The target is a nucleotidyltransferase domain-containing protein from Streptomyces, possibly just one domain of it. The binder is an antibody Fv, numbered sequentially along each chain, and residues without a VH or VL label belong to the target. Every structure and outcome here is a computed prediction, unverified by experiment.

Target sequence: MTPTLVDPHAVPAVLRPYFTELVRRTHRLCGARLVSVVAVGSVALGDYRHGRSDVDVTVVLDGPPPASLLLDLAAELAHPALPCPAAGLELAVYDVGFAARPSGDAGYLLDLNTGPLLPFAGQVAGADAP

Starting design: VH: QVQLQESGPGLVKPSETLSLTCTVSGGSIRFRVHSWIRQPPGKGLEWIGYINLGGITSYNPSLRSRVTISVDTSKNQFSLKLSSVTAADTAVYYCARIHLSKRDPDDDRFIWGQGTMVTVSS VL: DIQMTQSPSSLSASVGDRVTITCQASQDVEDYLNWYQQKPGKAPKLLIYDADNLKTGVPSRFSGSGSGTDFTFTISSLQPEDIATYYCQQLFSQSLTFGLGTKVDIK

Predicted structure:
């Protein structure tokens, strides 16, 4: 199955090197489980403002992943490992089956918030929530 | 060679907080996953939780409301706090270092500390 | 959580016997399954990782097999120093659960 990947040339030019590497790392780590990597929020809507806006990304996986995949993804995409040129990265990972269900639970497998002022702030589903 | 050593009080009063520290030597705590496991006398192993450097934690659901695991990178240490303890929390407490990734062939995929006995008693 | 059902809870065997211990996971854990040996008063030690990989320095009489939900640990010829409790652990999910253990004794 060929995943749906955000085209780095479809994002603002200042973000292209960042998106190129983000997509490459995500695809490498997720392998055959990867369904999609897409930009959302201001980048997707065309109202991104450099110096003010975050980069918002959604990753969708097919099937429950091993714990190591989520931890590796967080480690390799966090700001210390991949410096974000925007105000920050908000990246969420979902299971395609999980997204299809009615939910009283958290909808994500991983929620990564990271950036120049917040090097790490990740959370996986099933970990302690506030 | 990576080594782990638990430290902390061996006796804790009921309703108080159990607090343990694990010191990692021979390897950086910034690398790998670090975990706490316990074993009540005469019983089996119970996984408590883990933390990675990114601050991502996962806790045993039965303990989740009482457990906090944290890391201090400047001291190469990670710690366990277990609140509101009872006699049921009397156990040997182990710290551990885990390599979960299969991409790096590392034969030391799960390294145990020596264990420290914690007794909850008045 | 994924429950690990380990069997038997205890066994006694003679020196030289083949010993088999099983673990069954409540969900597919692929090959994310470790086996540990714990001697009385000691910390556990890793014998086998990822279902069937023998840790360097562990005697070749120890082996593991299986994937998915059904796993087997075997001692091909039991030795006196193998008196211990053996545990499986799944490392697939975010909750790294152990089996309840199998105590192995010599008759």
């Amino acid at each position: 199955m060929t995943p749906t990947l955000v085209d780095p040339h479809a994002v603002p030019a200042v973000l292209r090197p960042y998106f190129t590497e983000l997509v490459r790392r995500t695809h490498r780590l997720c392998g055959a489980r990867l369904v999609s990597v897409v930009a959302v929020g201001s980048v997707a809507l065309g109202d991104y403002r450099h110096g003010r806006s975050d980069v918002d990304v959604t990753v969708v996986l097919d099937g429950p992943p091993p714990a190591s995949l989520l931890l590796d993804l967080a480690a390799e995409l966090a700001h210390p490992a991949l410096p974000c040129p925007a105000a920050g990265l908000e990246l969420a990972v979902y299971d395609v089956g999980f997204a299809a269900r009615p939910s009283g639970d958290a909808g994500y497998l991983l929620d990564l918030n990271t950036g120049p002022l917040l090097p790490f702030a990740g959370q996986v589903a099933g970990a302690d929530a506030p | 060679q990576v080594q782990l050593q638990e430290s902390g009080p061996g006796l804790v009063k009921p309703s108080e907080t159990l607090s343990l520290t694990c010191t990692v030597s021979g390897g950086s705590i910034r690398f790998r996953v670090h975990s706490w496991i316990r074993q009540p006398p005469g019983k089996g192993l119970e996984w408590i939780g883990y933390i990675n450097l990114g601050g991502i934690t996962s806790y045993n659901p039965s303990l989740r409301s009482r457990v906090t695991i944290s890391v201090d990178t400047s001291k190469n240490q990670f710690s366990l706090k277990l609140s509101s303890v009872t006699a049921a929390d009397t156990a040997v407490y182990y710290c551990a270092r885990i390599h979960l990734s299969k991409r790096d062939p590392d034969d030391d995929r799960f390294i145990w500390g020596q264990g420290t006995m914690v007794t909850v008693s008045s | 959580d994924i429950q690990m059902t380990q069997s038997p809870s205890s066994l006694s065997a003679s020196v030289g016997d083949r010993v088999t211990i099983t673990c069954q996971a409540s969900q597919d854990v692929e090959d994310y399954l470790n086996w540990y040996q714990q001697k009385p008063g000691k910390a556990p030690k890793l014998l086998i990782y990822d279902a069937d990989n023998l840790k360097t320095g562990v005697p070749s009489r120890f082996s593991g097999s299986g994937s998915g939900t059904d796993f087997t640990f075997t001692i091909s010829s039991l030795q006196p120093e193998d008196i211990a409790t053996y545990y499986c652990q799944q490392l697939f999910s975010q909750s790294l659960t152990f089996g309840l253990g199998t105590k192995v004794d010599i008759k």

The starting design sits along a target helix, with VH Y50 against L71, VH L100 against S68, and VH R103 forming salt bridges with D72 and E76, though close to the positive R28. VL Y32 and VL F92 cover the proline loop before this helix, and the VL F92 backbone hydrogen-bonds to that of A67. VH I56 and VL Q94 reach a neighbouring strand at V124. VL E30 pairs with R33, and VH R64 with D128. Each trial modifies the parent, meaning the best design so far.

Trial 1. VL Q94, in CDR-L3, rests against A67 and V124. Say we engineer Q94T into the binder. Gain, loss, or no real change in predicted binding?

Prediction: No real change, so the parent stays. Threonine reaches the same residues, which suggests that this packing does not need glutamine's length or amide.

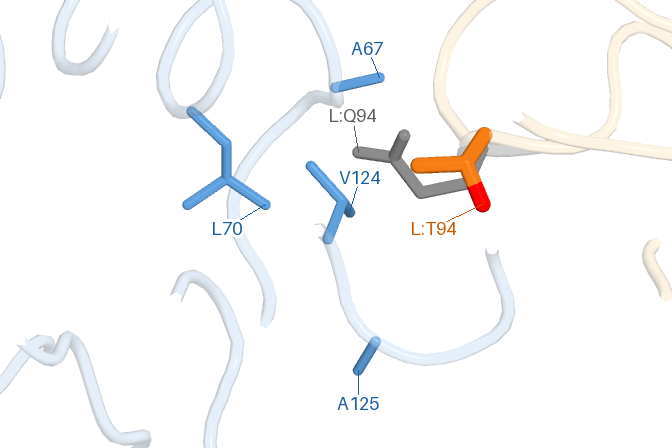
VL Q94T beside A67, L70, V124 and A125, with the old side chain gray, the new one orange and target residues blue. Here and below, any dashes link polar atoms that lie close in one sampled model; some don't hold up in repeat predictions, and the text doesn't count them.

Trial 2. VH Y59, in CDR-H2, has no consistent contact with the target. True or false: compared with the parent, Y59F changes predicted binding very little.

Prediction: True, and the substitution is not kept. Without the hydroxyl, the ring lies against D128, and VH S101 gains a hydrogen bond to D72. These added contacts bring no evident benefit.

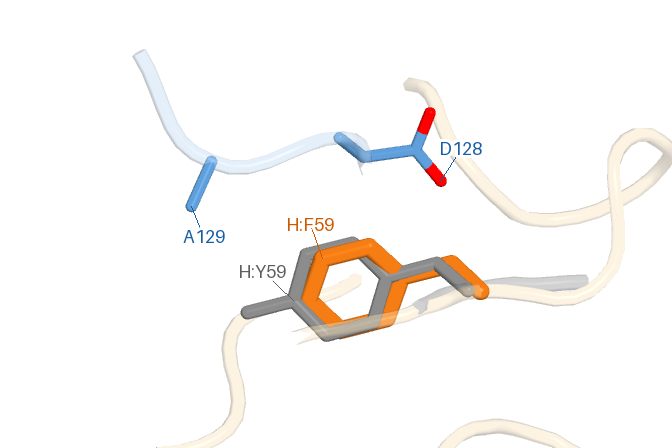
VH Y59F with D128 and A129.

Trial 3. In CDR-H2, VH Y50 leans on L71 and VH G54 grazes F120. Rank Y50I plus G54A against the parent: which is expected to bind more strongly?

Prediction: The parent binds more strongly and is retained. The variant has no reliable modelled pose, so its contacts cannot be read. Isoleucine may cover L71 less well than a ring, or the loop may need glycine's flexibility, but this trial cannot separate the two.

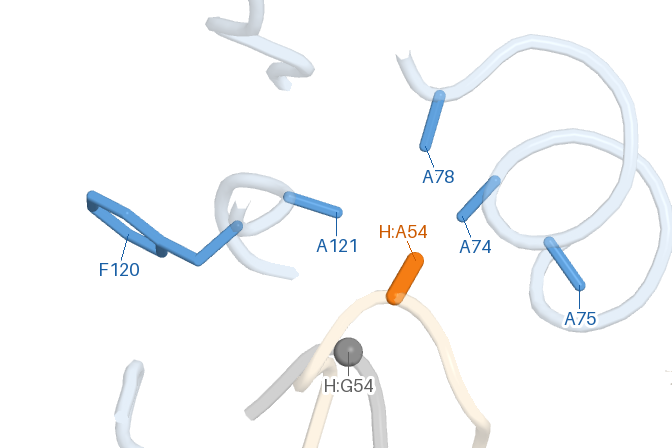
VH G54A with A74, A75, A78, F120 and A121.

Trial 4. VH G54 lies at the edge of F120, while VL F92 covers P65 and P66 and bonds to the A67 backbone. After VH G54A and VL F92W, how well does this binder bind?

Prediction: Probably less well than before, so neither is kept. Tryptophan preserves the phenylalanine's contacts, and alanine only brushes F120, A121 and G122. The contacts do not explain the loss. G54A is suspect because it also appears in trial 3, but it is never tested alone.

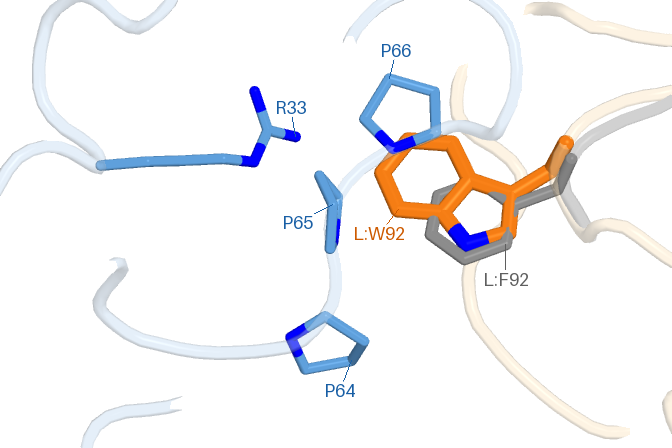
VL F92W with R33, P64, P65 and P66.

Trial 5. VL Y32, in CDR-L1, lies against P66. Suppose we introduce Y32L. Gain, loss, or no real change in predicted binding?

Prediction: Loss, and tyrosine stays. Leucine hardly reaches P66. Aromatic faces stack well on proline rings, and a smaller, branched side chain probably cannot supply that surface.

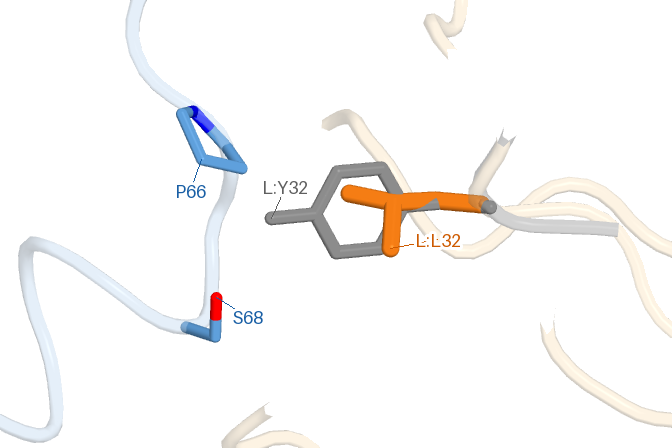
VL Y32L with P66 and S68.

Trial 6. VH N52, in CDR-H2, makes only glancing contact with L71. True or false: N52Y leaves predicted binding much like the parent's.

Prediction: False; binding improves greatly, and this variant becomes the parent. Tyrosine settles against L71 and A75, a turn apart on the helix. Its broad ring likely buries a nonpolar patch that the short, polar asparagine leaves exposed.

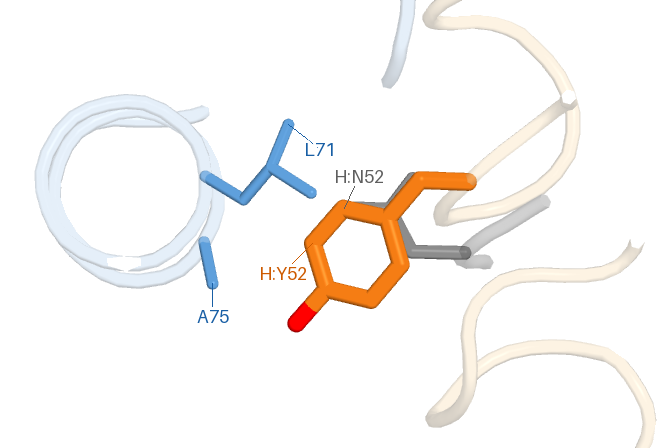
VH N52Y with L71 and A75.

Trial 7. VH L53, in CDR-H2, contacts A75 and F120, and VH L100, in CDR-H3, contacts S68. Rank L53M plus L100I against the parent: which is expected to bind more strongly?

Prediction: The variant appears stronger, and both substitutions carry forward. Each new residue keeps its predecessor's partners, while VL Q94 loses a contact with A125. Flexible methionine or branched isoleucine may fit more snugly, but the contacts show no clear cause, and neither can be credited alone.

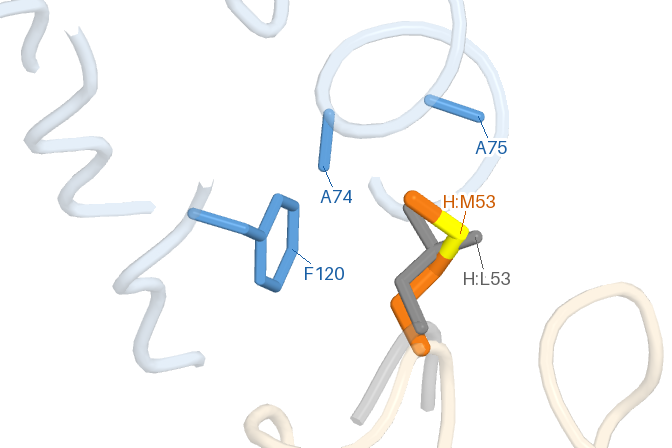
VH L53M with A74, A75 and F120.

Trial 8. VL S93, in CDR-L3, just brushes A67. After S93M, how well does this binder bind?

Prediction: Probably far less well than before, so serine stays. Methionine does no more than brush A67 either, while VL Q94 comes away from A67 and VH I56 from L71. The extra bulk may disturb the loop and shift how the Fv sits.

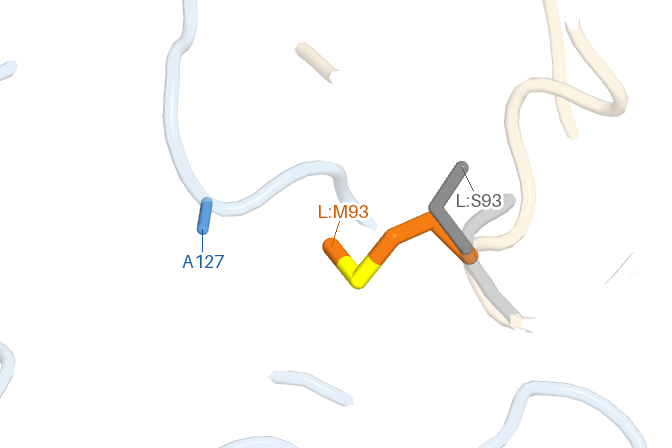
VL S93M with A127.

Trial 9. In the current parent, VH I56 of CDR-H2 touches L71, F120, G122 and V124. Say we engineer I56V. Gain, loss, or no real change in predicted binding?

Prediction: A large loss, and the parent stands. Valine contacts F120, G122 and Q123 but gives up L71 and V124. A new backbone hydrogen bond from VH G55 to G122 does not compensate. Isoleucine's extra carbon probably lets it span the gap between helix and strand.

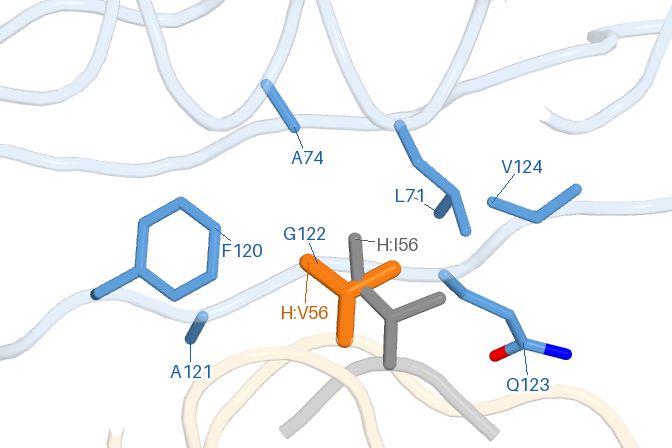
VH I56V with L71, A74 and the stretch from F120 to V124.

Trial 10. VH I56 sits between L71 and the strand, while VH H99, in CDR-H3, has no lasting target contact. True or false: I56V with H99N changes predicted binding very little from the parent.

Prediction: False; binding deteriorates, and both are discarded. Valine again misses L71 and V124, and asparagine finds no stable partner. Backbone hydrogen bonds form from VH G55 to G122 and from VH T57 to G122 and V124, but VH S101 loses its bond to D72 and VL Q94 leaves A67. The backbone pairing may explain why the drop is milder than with I56V alone.

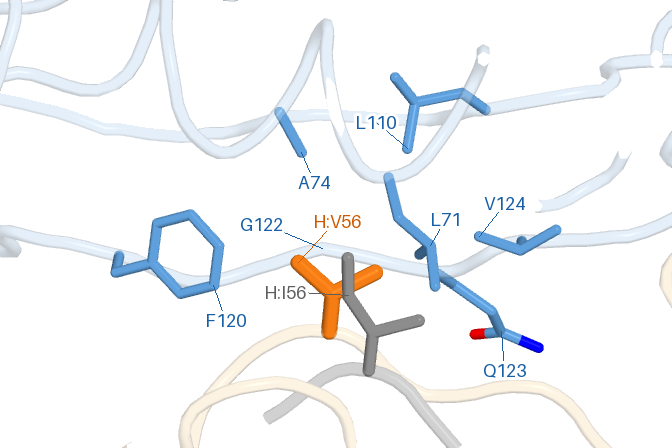
VH I56V with L71, A74, L110, F120, G122, Q123 and V124.

Trial 11. VL Q94 touches A67 and V124, while VL L96, also in CDR-L3, makes no regular contact. Rank Q94T plus L96Y against the parent: which is expected to bind more strongly?

Prediction: The parent, by a wide margin, so it is retained. Threonine holds only V124, and the new tyrosine skims L71. VL Y32 gains S68, but VH Y50 and VH I56 both lose L71. Since Q94T is neutral in the starting design, crowding by the new ring is a plausible but unproven cause.

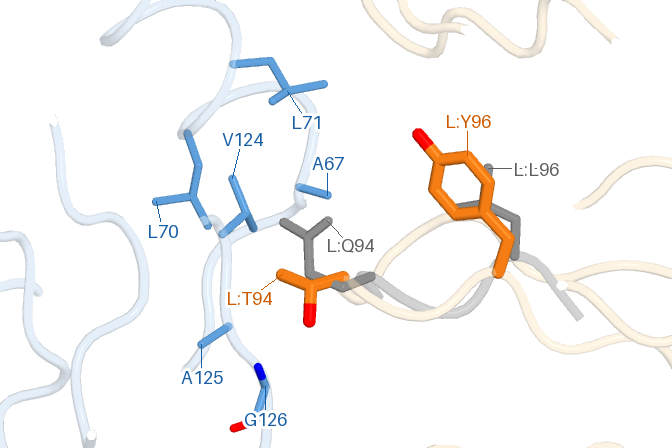
VL Q94T and L96Y with A67, L70, L71, V124, A125 and G126.

Trial 12. VL Y32 rests on P66, and VL Q94 on A67 and V124. After Y32N and Q94T, how well does this binder bind?

Prediction: Probably much less well than before, and neither is adopted. Asparagine scarcely meets P66. Threonine keeps A67 and trades V124 for a hydrogen bond to the G126 backbone, while VH Y50 and VH I56 slip off L71. Together with Y32L, this suggests that the ring matters, although Q94T may contribute here.

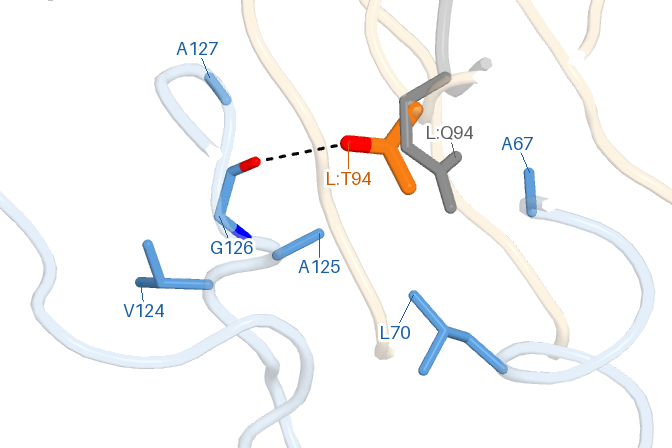
VL Q94T with A67, L70 and the stretch from V124 to A127.

Trial 13. VH R30, in CDR-H1, has no persistent contact. VH R103, in CDR-H3, lies against D72 and E76, forms a salt bridge with E76, and sits near R28. Suppose we introduce R30S and R103E. Gain, loss, or no real change in predicted binding?

Prediction: A large loss, so both arginines stay. Neither new residue engages the target consistently. Glutamate might seem to suit R28, but it removes the salt bridge and is probably repelled by D72 and E76. An effect of R30S cannot be excluded.

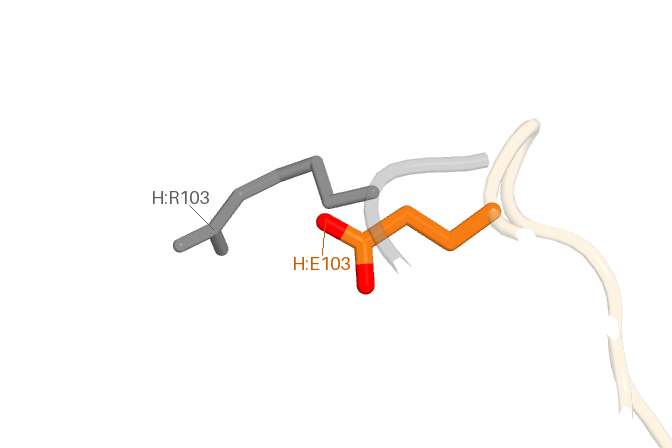
VH R103E, with the old binder laid onto the new pose and no target residue near enough to draw.

Trial 14. VH M53 contacts A75 and F120, and VH S101, in CDR-H3, hydrogen-bonds to D72. True or false: M53L with S101D makes little difference to predicted binding.

Prediction: False; binding deteriorates sharply, and the parent stays. Leucine keeps methionine's partners, but aspartate loses hold of D72. VH I56 parts from L71, F120 and V124, while VH G55 and VH T57 gain backbone bonds to the strand. Repulsion between the aspartates is a likely factor, though the return to leucine may also cost something.

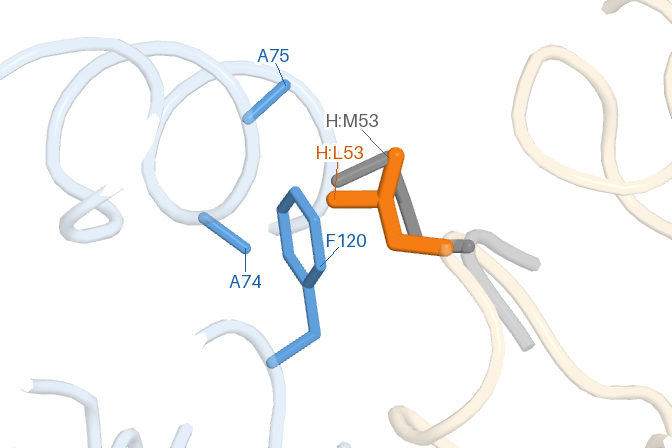
VH M53L with A74, A75 and F120.

Trial 15. VH I56 touches L71, F120, G122 and V124, and VL Q94 touches A67 and V124. Rank VH I56V plus VL Q94T against the parent: which is expected to bind more strongly?

Prediction: The parent binds far more strongly and remains in place. Threonine preserves glutamine's contacts, but valine holds only F120 and G122. VH G55 bonds to the G122 backbone, and VH S101 loses D72. The result resembles I56V alone, pointing again to the shortened side chain.

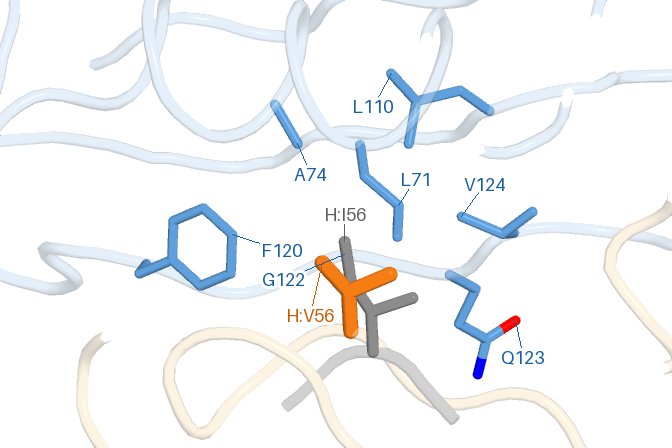
VH I56V with L71, A74, L110, F120, G122, Q123 and V124.

The best design overall comes from trial 7 and carries VH N52Y, L53M and L100I. It has a confidently modelled interface and is predicted to bind far better than the start.

Final design: VH: QVQLQESGPGLVKPSETLSLTCTVSGGSIRFRVHSWIRQPPGKGLEWIGYIYMGGITSYNPSLRSRVTISVDTSKNQFSLKLSSVTAADTAVYYCARIHISKRDPDDDRFIWGQGTMVTVSS VL: DIQMTQSPSSLSASVGDRVTITCQASQDVEDYLNWYQQKPGKAPKLLIYDADNLKTGVPSRFSGSGSGTDFTFTISSLQPEDIATYYCQQLFSQSLTFGLGTKVDIK

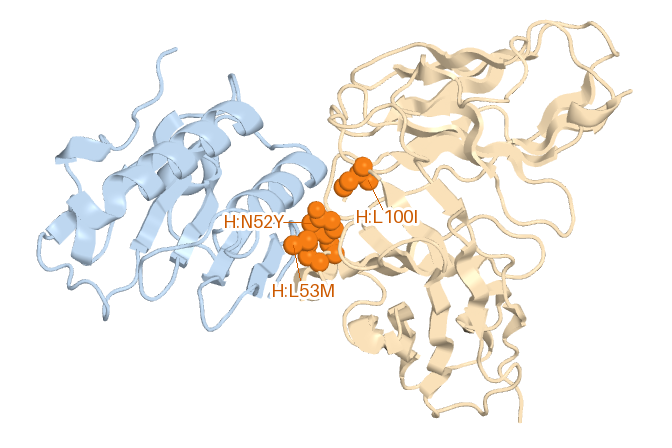
The final complex, with the target pale blue, the binder pale orange and side chains that differ from the start as orange spheres.

The predictions favor broad nonpolar coverage of L71, A75 and F120 by CDR-H2. That means tyrosine at VH 52, alongside VH Y50, and isoleucine at VH 56 to reach from L71 to V124. VH M53 and VH I100 are favored as a pair. The proline loop appears to want aromatic rings, supplied by VL Y32 and VL F92, while the acidic D72 and E76 suit a hydrogen-bond donor at VH 101 and a positive charge at VH 103. The outer salt bridges, VL E30 to R33 and VH R64 to D128, persist but are untested.

The predictions argue against shortening VH 56, removing the ring at VL 32 or putting bulk at VL 93. With less certainty, because the substitutions come in pairs, they also disfavor acidic residues at VH 101 or 103, isoleucine at VH 50, and larger residues at VH 54, VL 92 or VL 96. Added backbone hydrogen bonds do not appear to make up for lost packing on L71.